# Fitting a nanobody to a YgiT-type zinc finger protein

How can a binder cover a greasy patch while satisfying the charges around it? On this YgiT-type zinc finger protein from the Rhizobium/Agrobacterium group, a helix and neighboring strands present alanine, valine and isoleucine side chains, bordered by glutamate, lysine and arginine. Covering the nonpolar groups releases water, but covering a charge without supplying a partner is costly.

Target: MDLTDKAESKCVVVDCGICGSPGAMESIETDNFTYGSGDDSVVLSVLVPVVSCSVCEEAYTGEAAEIIRDAAVRQHLASL

Starting nanobody: QVQLVESGGGLVRTGGSLRLSCAASGSDSSILLVKWYRQAPGLQREWIATIIIDGYTEYASSVEGRFTGSRENEETVYLYLNNLEPEDTAVYYCEVLILGTNRYYWGQGTQVTVSS

Co-folded model of the target and the binder:
Amino acid sequence: MDLTDKAESKCVVVDCGICGSPGAMESIETDNFTYGSGDDSVVLSVLVPVVSCSVCEEAYTGEAAEIIRDAAVRQHLASL
Amino acid sequence: QVQLVESGGGLVRTGGSLRLSCAASGSDSSILLVKWYRQAPGLQREWIATIIIDGYTEYASSVEGRFTGSRENEETVYLYLNNLEPEDTAVYYCEVLILGTNRYYWGQGTQVTVSS
Repeated sequence: MDLTDKAESKCVVVDCGICGSPGAMESIETDNFTYGSGDDSVVLSVLVPVVSCSVCEEAYTGEAAEIIRDAAVRQHLASL
Repeated sequence: QVQLVESGGGLVRTGGSLRLSCAASGSDSSILLVKWYRQAPGLQREWIATIIIDGYTEYASSVEGRFTGSRENEETVYLYLNNLEPEDTAVYYCEVLILGTNRYYWGQGTQVTVSS
């Protein structure tokens, strides 16, 4: 039985943006993404809200995740 | 159901400090990001800081080095205002994105007044 006393276990019920199901779950998850190309690329790690739907079996991120990823890129560029 | 309250403003002398608070209330509120703005009389609202859930912060050049944002917990974010100057006098607002919502919330604002 999973415990809900950790930050990564917090989730909220939302409507699925793909199929409309009222029982999708939005939670904070780690997202690793590559910035740049070729030998100069880097992997950046962020915490973003992810919606997971058990009805249509899709998982997706939205505008909030894009904002957070963009901030991580700016932070990376400023550190160079 | 979700309410957002800014607090911590007040009257302070030049060189003084204040701590502003942006707090979300309501069951299971979890702040994803906070944008701080301020508006002085007769001027346009000015973005000053962004604090994101993972601890990343950004500042406008007018306040960088003097203001520091930090996340206290899932429902509360602070903005520390140091070395205040009369030009920092304004109403300070937070705009907040909360997990599970599809919109931003704004507070009522908190007045900061810096005297010489």

All structures and binding outcomes here come from prediction, not experiment. Residues are numbered sequentially along each chain, not by an antibody scheme. Mutations are always in the nanobody, and each trial is made from and compared with the parent, the best design so far.

## The three binding loops

Problem 1. What does D54N+L97W, in CDR2 and CDR3, do to the starting design?

Solution. The predicted effect is neutral, and the parent stays. L97 lies against target A64, and tryptophan extends that contact to E63, while binder L33 also reaches A64. Position 54 only grazes the target near V46 with either side chain. The contacts do not explain why the added coverage brings no gain.

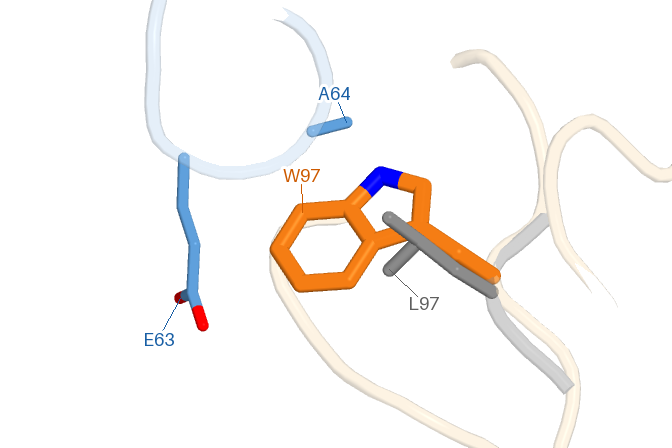
L97W beside target E63 and A64, with the old side chain gray, the new one orange and the target's residues blue. Dashes in these pictures mark polar contacts in a single prediction; the text counts only contacts that most of the models share.

Problem 2. How does L32I+L99K+G100V, in CDR1 and CDR3, compare?

Solution. It ranks far worse and is dropped. In the parent, L32 rests on target I28 and P49, L99 covers target V12, E26 and I28, and G100 makes a backbone hydrogen bond to target E26. The variant has no reliable placement. Lysine may suit this partly nonpolar patch poorly, or valine may strain a backbone shape that glycine allows.

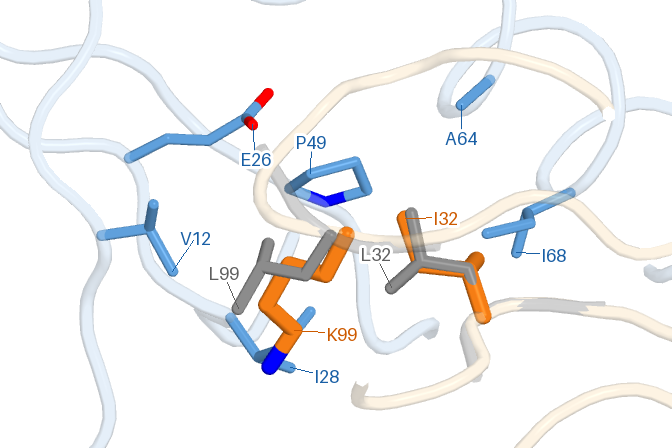
L99K and L32I overlaid on the parent's pose, near target V12, E26, I28 and P49.

Problem 3. What follows from I53S+D54E+Y56F, all in CDR2?

Solution. A much weaker binder is expected, so the parent is kept. I53 normally meets target I28, D54 skims target V46 and L47, and Y56 lies on target A71 and Q75. No convincing complex emerges for the variant. Serine's loss of nonpolar surface is a plausible cause, though the longer acid or the missing tyrosine hydroxyl could contribute.

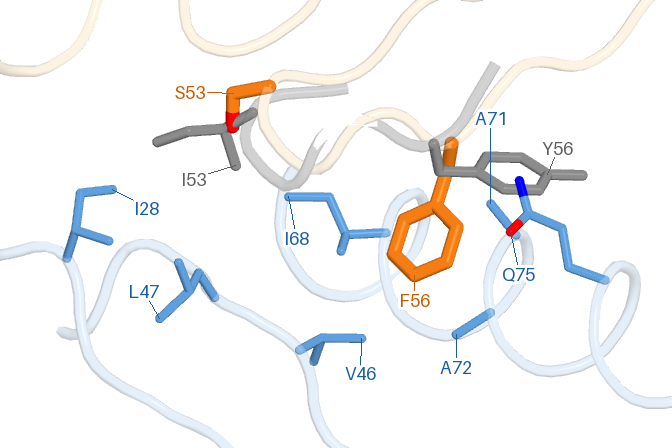
Y56F and I53S with target I28, L47, A71 and Q75.

## Around the start of the target helix

Problem 4. What is the effect of L32I+Y104W, in CDR1 and CDR3?

Solution. The pair is computed to be favorable and becomes the parent. I32 keeps leucine's contacts with target I28 and P49. Where Y104 only brushed target I67, tryptophan settles against it and hydrogen bonds to target E63. Binder L33 also gains target A64 and I68. An indole offers both a broad face and an NH donor, which may explain the gain, although neither mutation is tested alone.

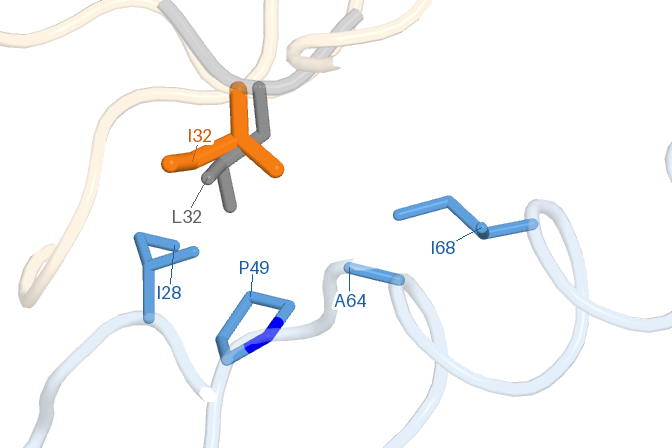
L32I with target I28, P49, A64 and I68.

Problem 5. How does L97W fare by itself in this parent?

Solution. It ranks far better and is carried forward. Leucine meets only target A64, whereas tryptophan spans A64 and E63. Alanine's small side chain presumably leaves room for a wide, flat ring. The same mutation was part of neutral trial 1, so either D54N offset it there or it needs the new background, perhaps W104, which shares target E63.

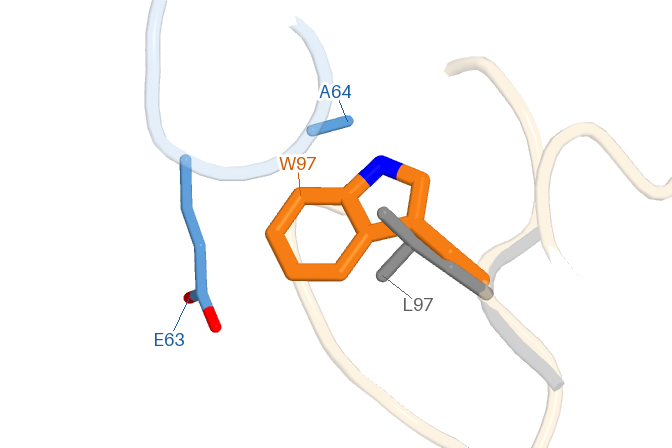
L97W against target E63 and A64.

## The charged borders and the nonpolar center

Problem 6. What happens with D28E+I53Q+E58Y, across CDR1 and CDR2?

Solution. The set is predicted to be severely damaging and is discarded. Position 28 loses its backbone hydrogen bond to target K10. Q53 trades isoleucine's packing on target I28 for a hydrogen bond to the backbone of target L47. Y58 lies against target A71 and R74 but cannot replace glutamate's salt bridge to R74. The new contacts apparently fail to repay the losses.

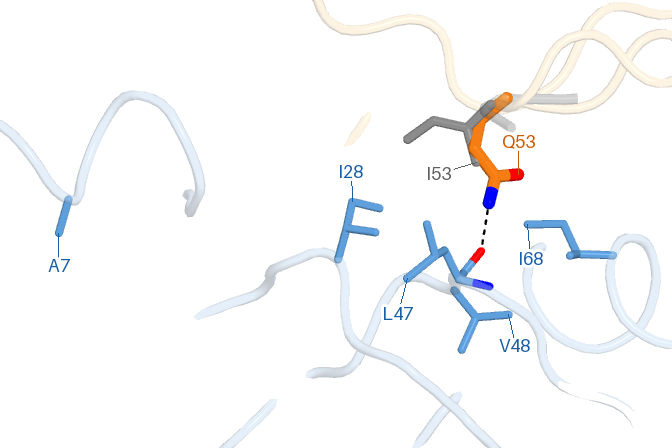
I53Q among target I28, L47 and I68.

Problem 7. Where does L33W+W104Y, in CDR1 and CDR3, leave the design?

Solution. It ranks far below the parent, which stays. L33 touches target A64, I67 and I68, but the larger W33 loses A64. Y104 gives up the hydrogen bond to target E63 and only skims I67. Binder D54 gains contact with target L47, yet the fit along the helix probably deteriorates through one or both mutations.

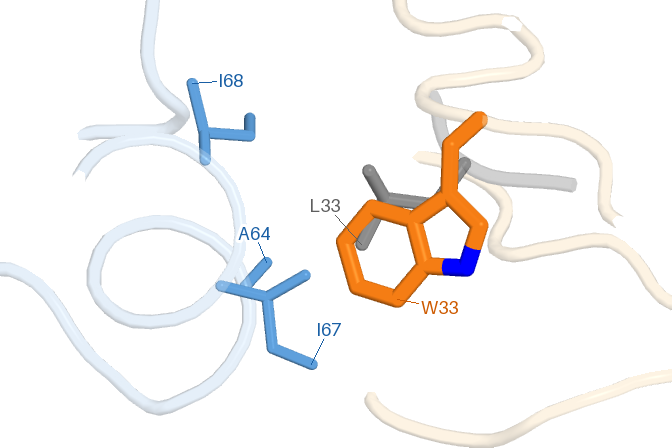
L33W facing target A64, I67 and I68.

Problem 8. What does S30T+L99K+T101I, in CDR1 and CDR3, achieve?

Solution. The predicted effect is strongly negative, and nothing is kept. L99 in this parent covers target K10, V12, E26 and P49. K99 contacts V12, E26 and I28 and hydrogen bonds to the K10 backbone, while binder N102 bonds to E26. However, position 30 leaves K10, binder D28 loses its bond to K10, and position 101 loses its faint touch on E26. Both trials containing L99K fare badly, suggesting a preference for leucine without isolating it.

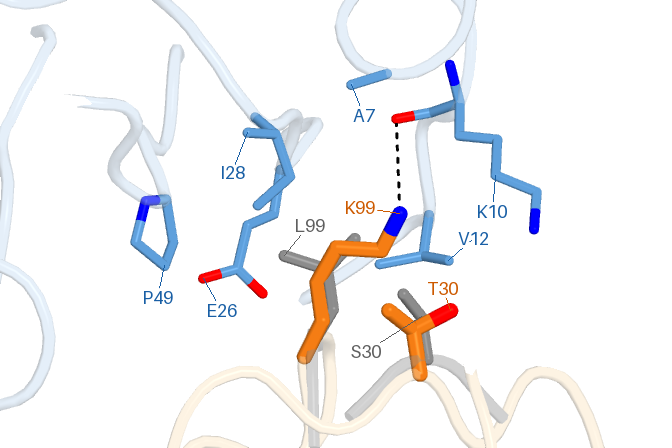
L99K and S30T near target K10, V12, E26 and I28.

## Between the target's strand and helix

Problem 9. What results from I52D+D54N, which moves a negative charge within CDR2?

Solution. This variant is expected to be a stronger binder and takes over as parent. D52 touches target I68, as isoleucine did. D54 only grazed target L47, but N54 nestles against V46 and L47 and hydrogen bonds to the L47 backbone. Binder Y56 gains a hydrogen bond to target R74. A neutral amide may suit the strand better than an acid, though D54N brought no net gain in trial 1 and may need D52.

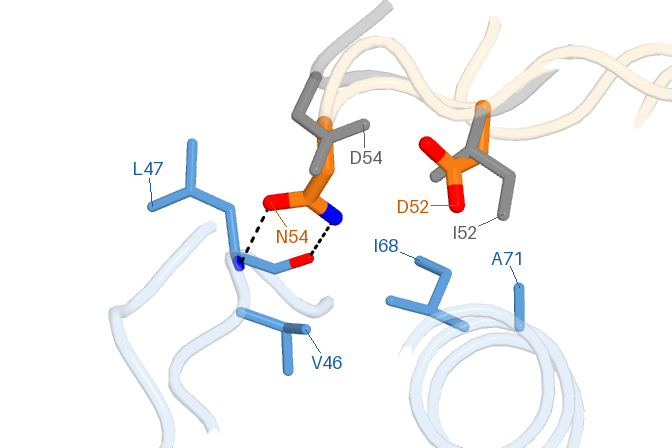
D54N and I52D with target V46, L47, I68 and A71.

Problem 10. How does L33Y+N54P+W97L, one mutation in each CDR, perform?

Solution. It is computed to be highly unfavorable and is set aside. The parent has L33 on target A64, I67 and I68, N54 bonded to target L47, and W97 over target E63 and A64. The variant's position is too uncertain to assign contacts. Tyrosine adds bulk, proline removes the amide and restricts the backbone, and W97L undoes the gain of trial 5, so several causes are possible.

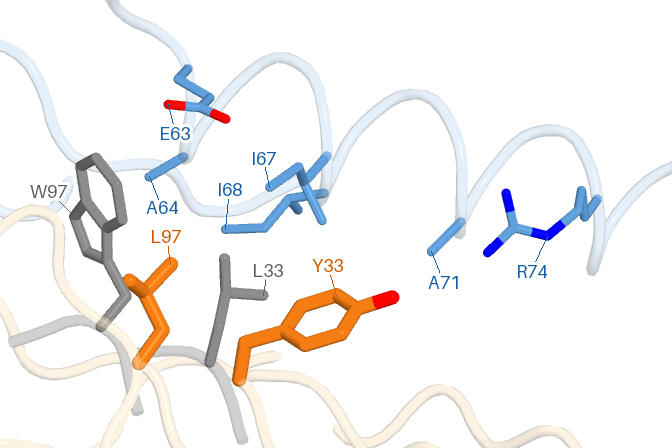
L33Y and W97L beside target E63, A64, I67 and I68.

Problem 11. What comes of D52I+W97L+N102Q, in CDR2 and CDR3?

Solution. The design ranks much worse, leaving the parent in place. Position 52 still touches target I68, but L97 loses target E63. Binder N54 loses target V46 and its bond to L47, and binder I53 also leaves L47. Q102 makes only glancing contacts where asparagine had no steady ones, and binder L99 adds target S27. W97L probably contributes, and the changes at N54 hint that D52 helps position CDR2.

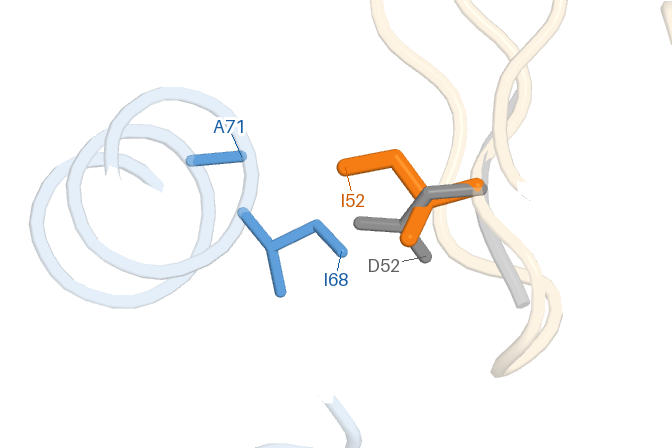
D52I next to target I68 and A71.

## Along the helix face and the adjoining strand

Problem 12. What is the outcome of L33I+V34A+Y56I, in CDR1 and CDR2?

Solution. The combination is predicted to be advantageous and is the new parent. I33 retains target A64, I67 and I68, and position 34 has no steady target contact before or after. I56 gives up tyrosine's hydrogen bond to target R74, keeps A71 and Q75, and adds A72. A compact branched chain may fit these alanines better, but the credit cannot be divided.

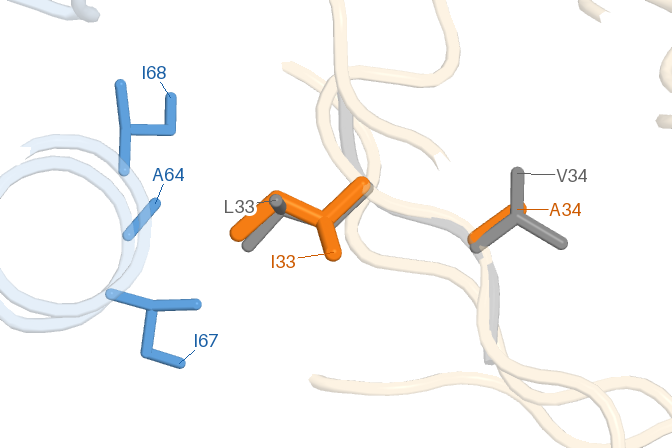
L33I and V34A with target A64, I67 and I68.

Problem 13. What does N54Y alone do in CDR2?

Solution. Its predicted effect is sharply negative, so N54 stays. Asparagine lies on target V46 and L47 and bonds to the L47 backbone, while the tyrosine variant finds no dependable binding position. The ring likely cannot fit there or reproduce the amide's bond.

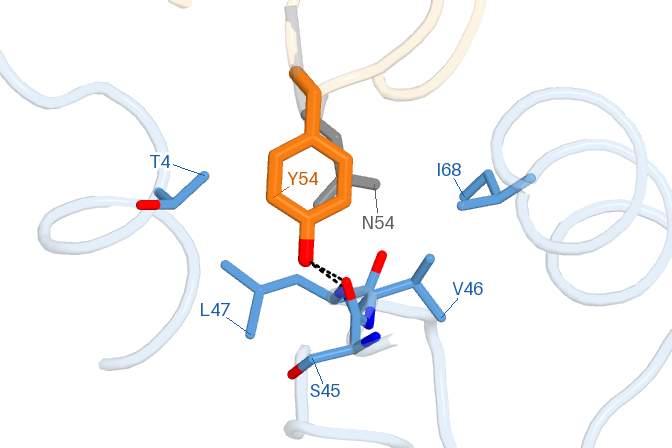
N54Y near target V46, L47 and I68.

Problem 14. How does D52F+N54M+W104Y, in CDR2 and CDR3, compare?

Solution. It is expected to be a weaker binder and is not kept. F52 extends aspartate's contact with target I68 to I67 and A71, and M54 still covers target V46 and L47. But M54 loses the bond to L47, and Y104 loses the bond to target E63 and most of its contact with I67. Extra nonpolar surface apparently does not replace well-aimed hydrogen bonds.

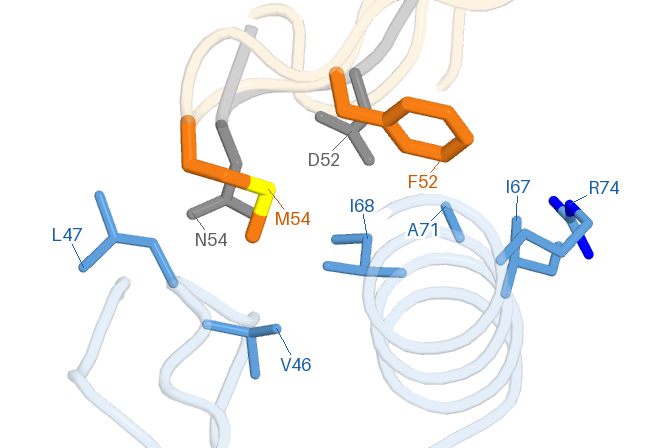
N54M and D52F with target V46, L47, I67, I68 and A71.

## The edges of CDR1 and CDR2

Problem 15. What happens with S27N+S30K+E58K?

Solution. The variant ranks far worse and is dropped. In the parent, S27 has no steady contact, S30 touches target K10, and E58 pairs with target R74. No trustworthy complex is obtained after mutation. Each new lysine would face a positive target residue, so repulsion and the lost salt bridge are likely causes.

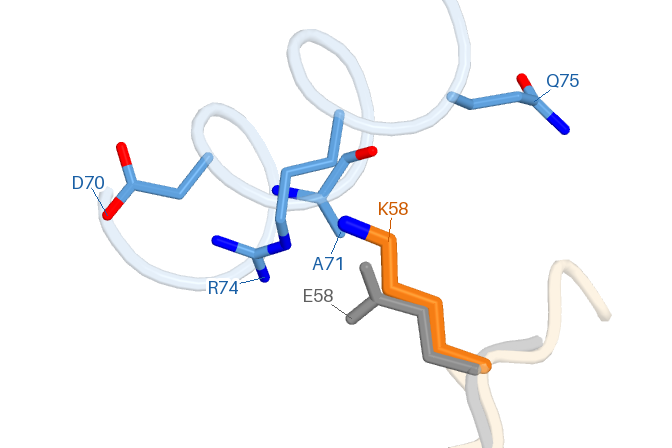
E58K superimposed on the parent's pose, near target D70, A71, R74 and Q75.

Problem 16. What is the effect of S30G+D52G?

Solution. The pair is computed to be unfavorable, and the parent stands. Position 30 leaves target K10, and position 52 leaves target I68. Binder I53 trades target L47 for E8 and I68, while binder I56 trades target A72 and Q75 for I68. Glycine removes side-chain contacts and probably loosens the loops, letting CDR2 shift.

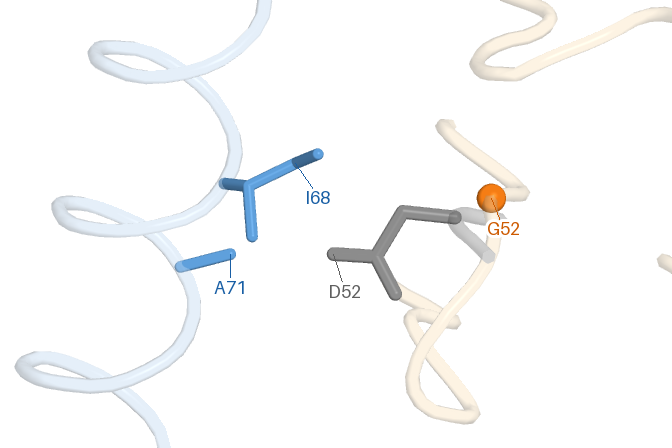
D52G beside target I68 and A71.

## What this target wants

The best design comes from trial 12. It carries L32I+L33I+V34A+I52D+D54N+Y56I+L97W+Y104W and ranks far better than the start, with a confidently predicted interface.

Final nanobody: QVQLVESGGGLVRTGGSLRLSCAASGSDSSIIIAKWYRQAPGLQREWIATIDINGITEYASSVEGRFTGSRENEETVYLYLNNLEPEDTAVYYCEVWILGTNRWYWGQGTQVTVSS

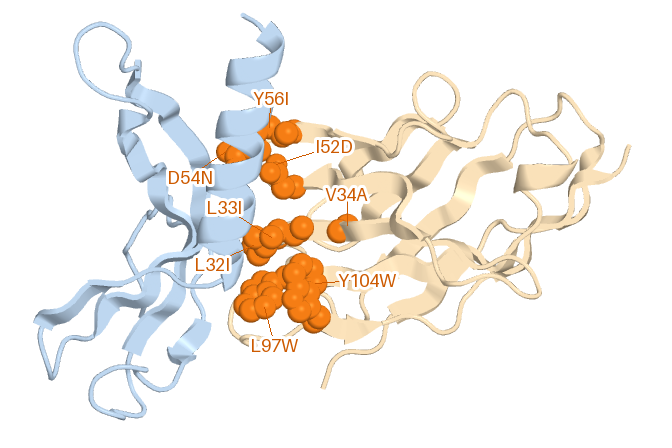
The whole final complex, with the target pale blue, the binder pale orange and side chains that differ from the start as orange spheres.

The predictions favor tryptophans at the start of the target helix: binder W97 over target E63 and A64, and binder W104 against target I67 with a hydrogen bond to E63. Across the nonpolar center they favor aliphatic side chains, with binder I33 and I56 on the helix and binder I32, I53 and L99 toward the strands.

The preferred polar contacts are specific: binder N54 to the backbone of target L47, perhaps helped by binder D52; binder E58 to target R74; binder D28 and S30 at target K10; and the backbone of binder G100 to target E26.

In the binder, the predictions argue against tyrosine at 54 and leucine at 97, each tested by a single substitution. On the weaker evidence of combined mutations, they also disfavor aromatics at 33, polar residues at 53, tyrosine at 104, lysine at 30, 58 or 99, and glycines at 30 and 52.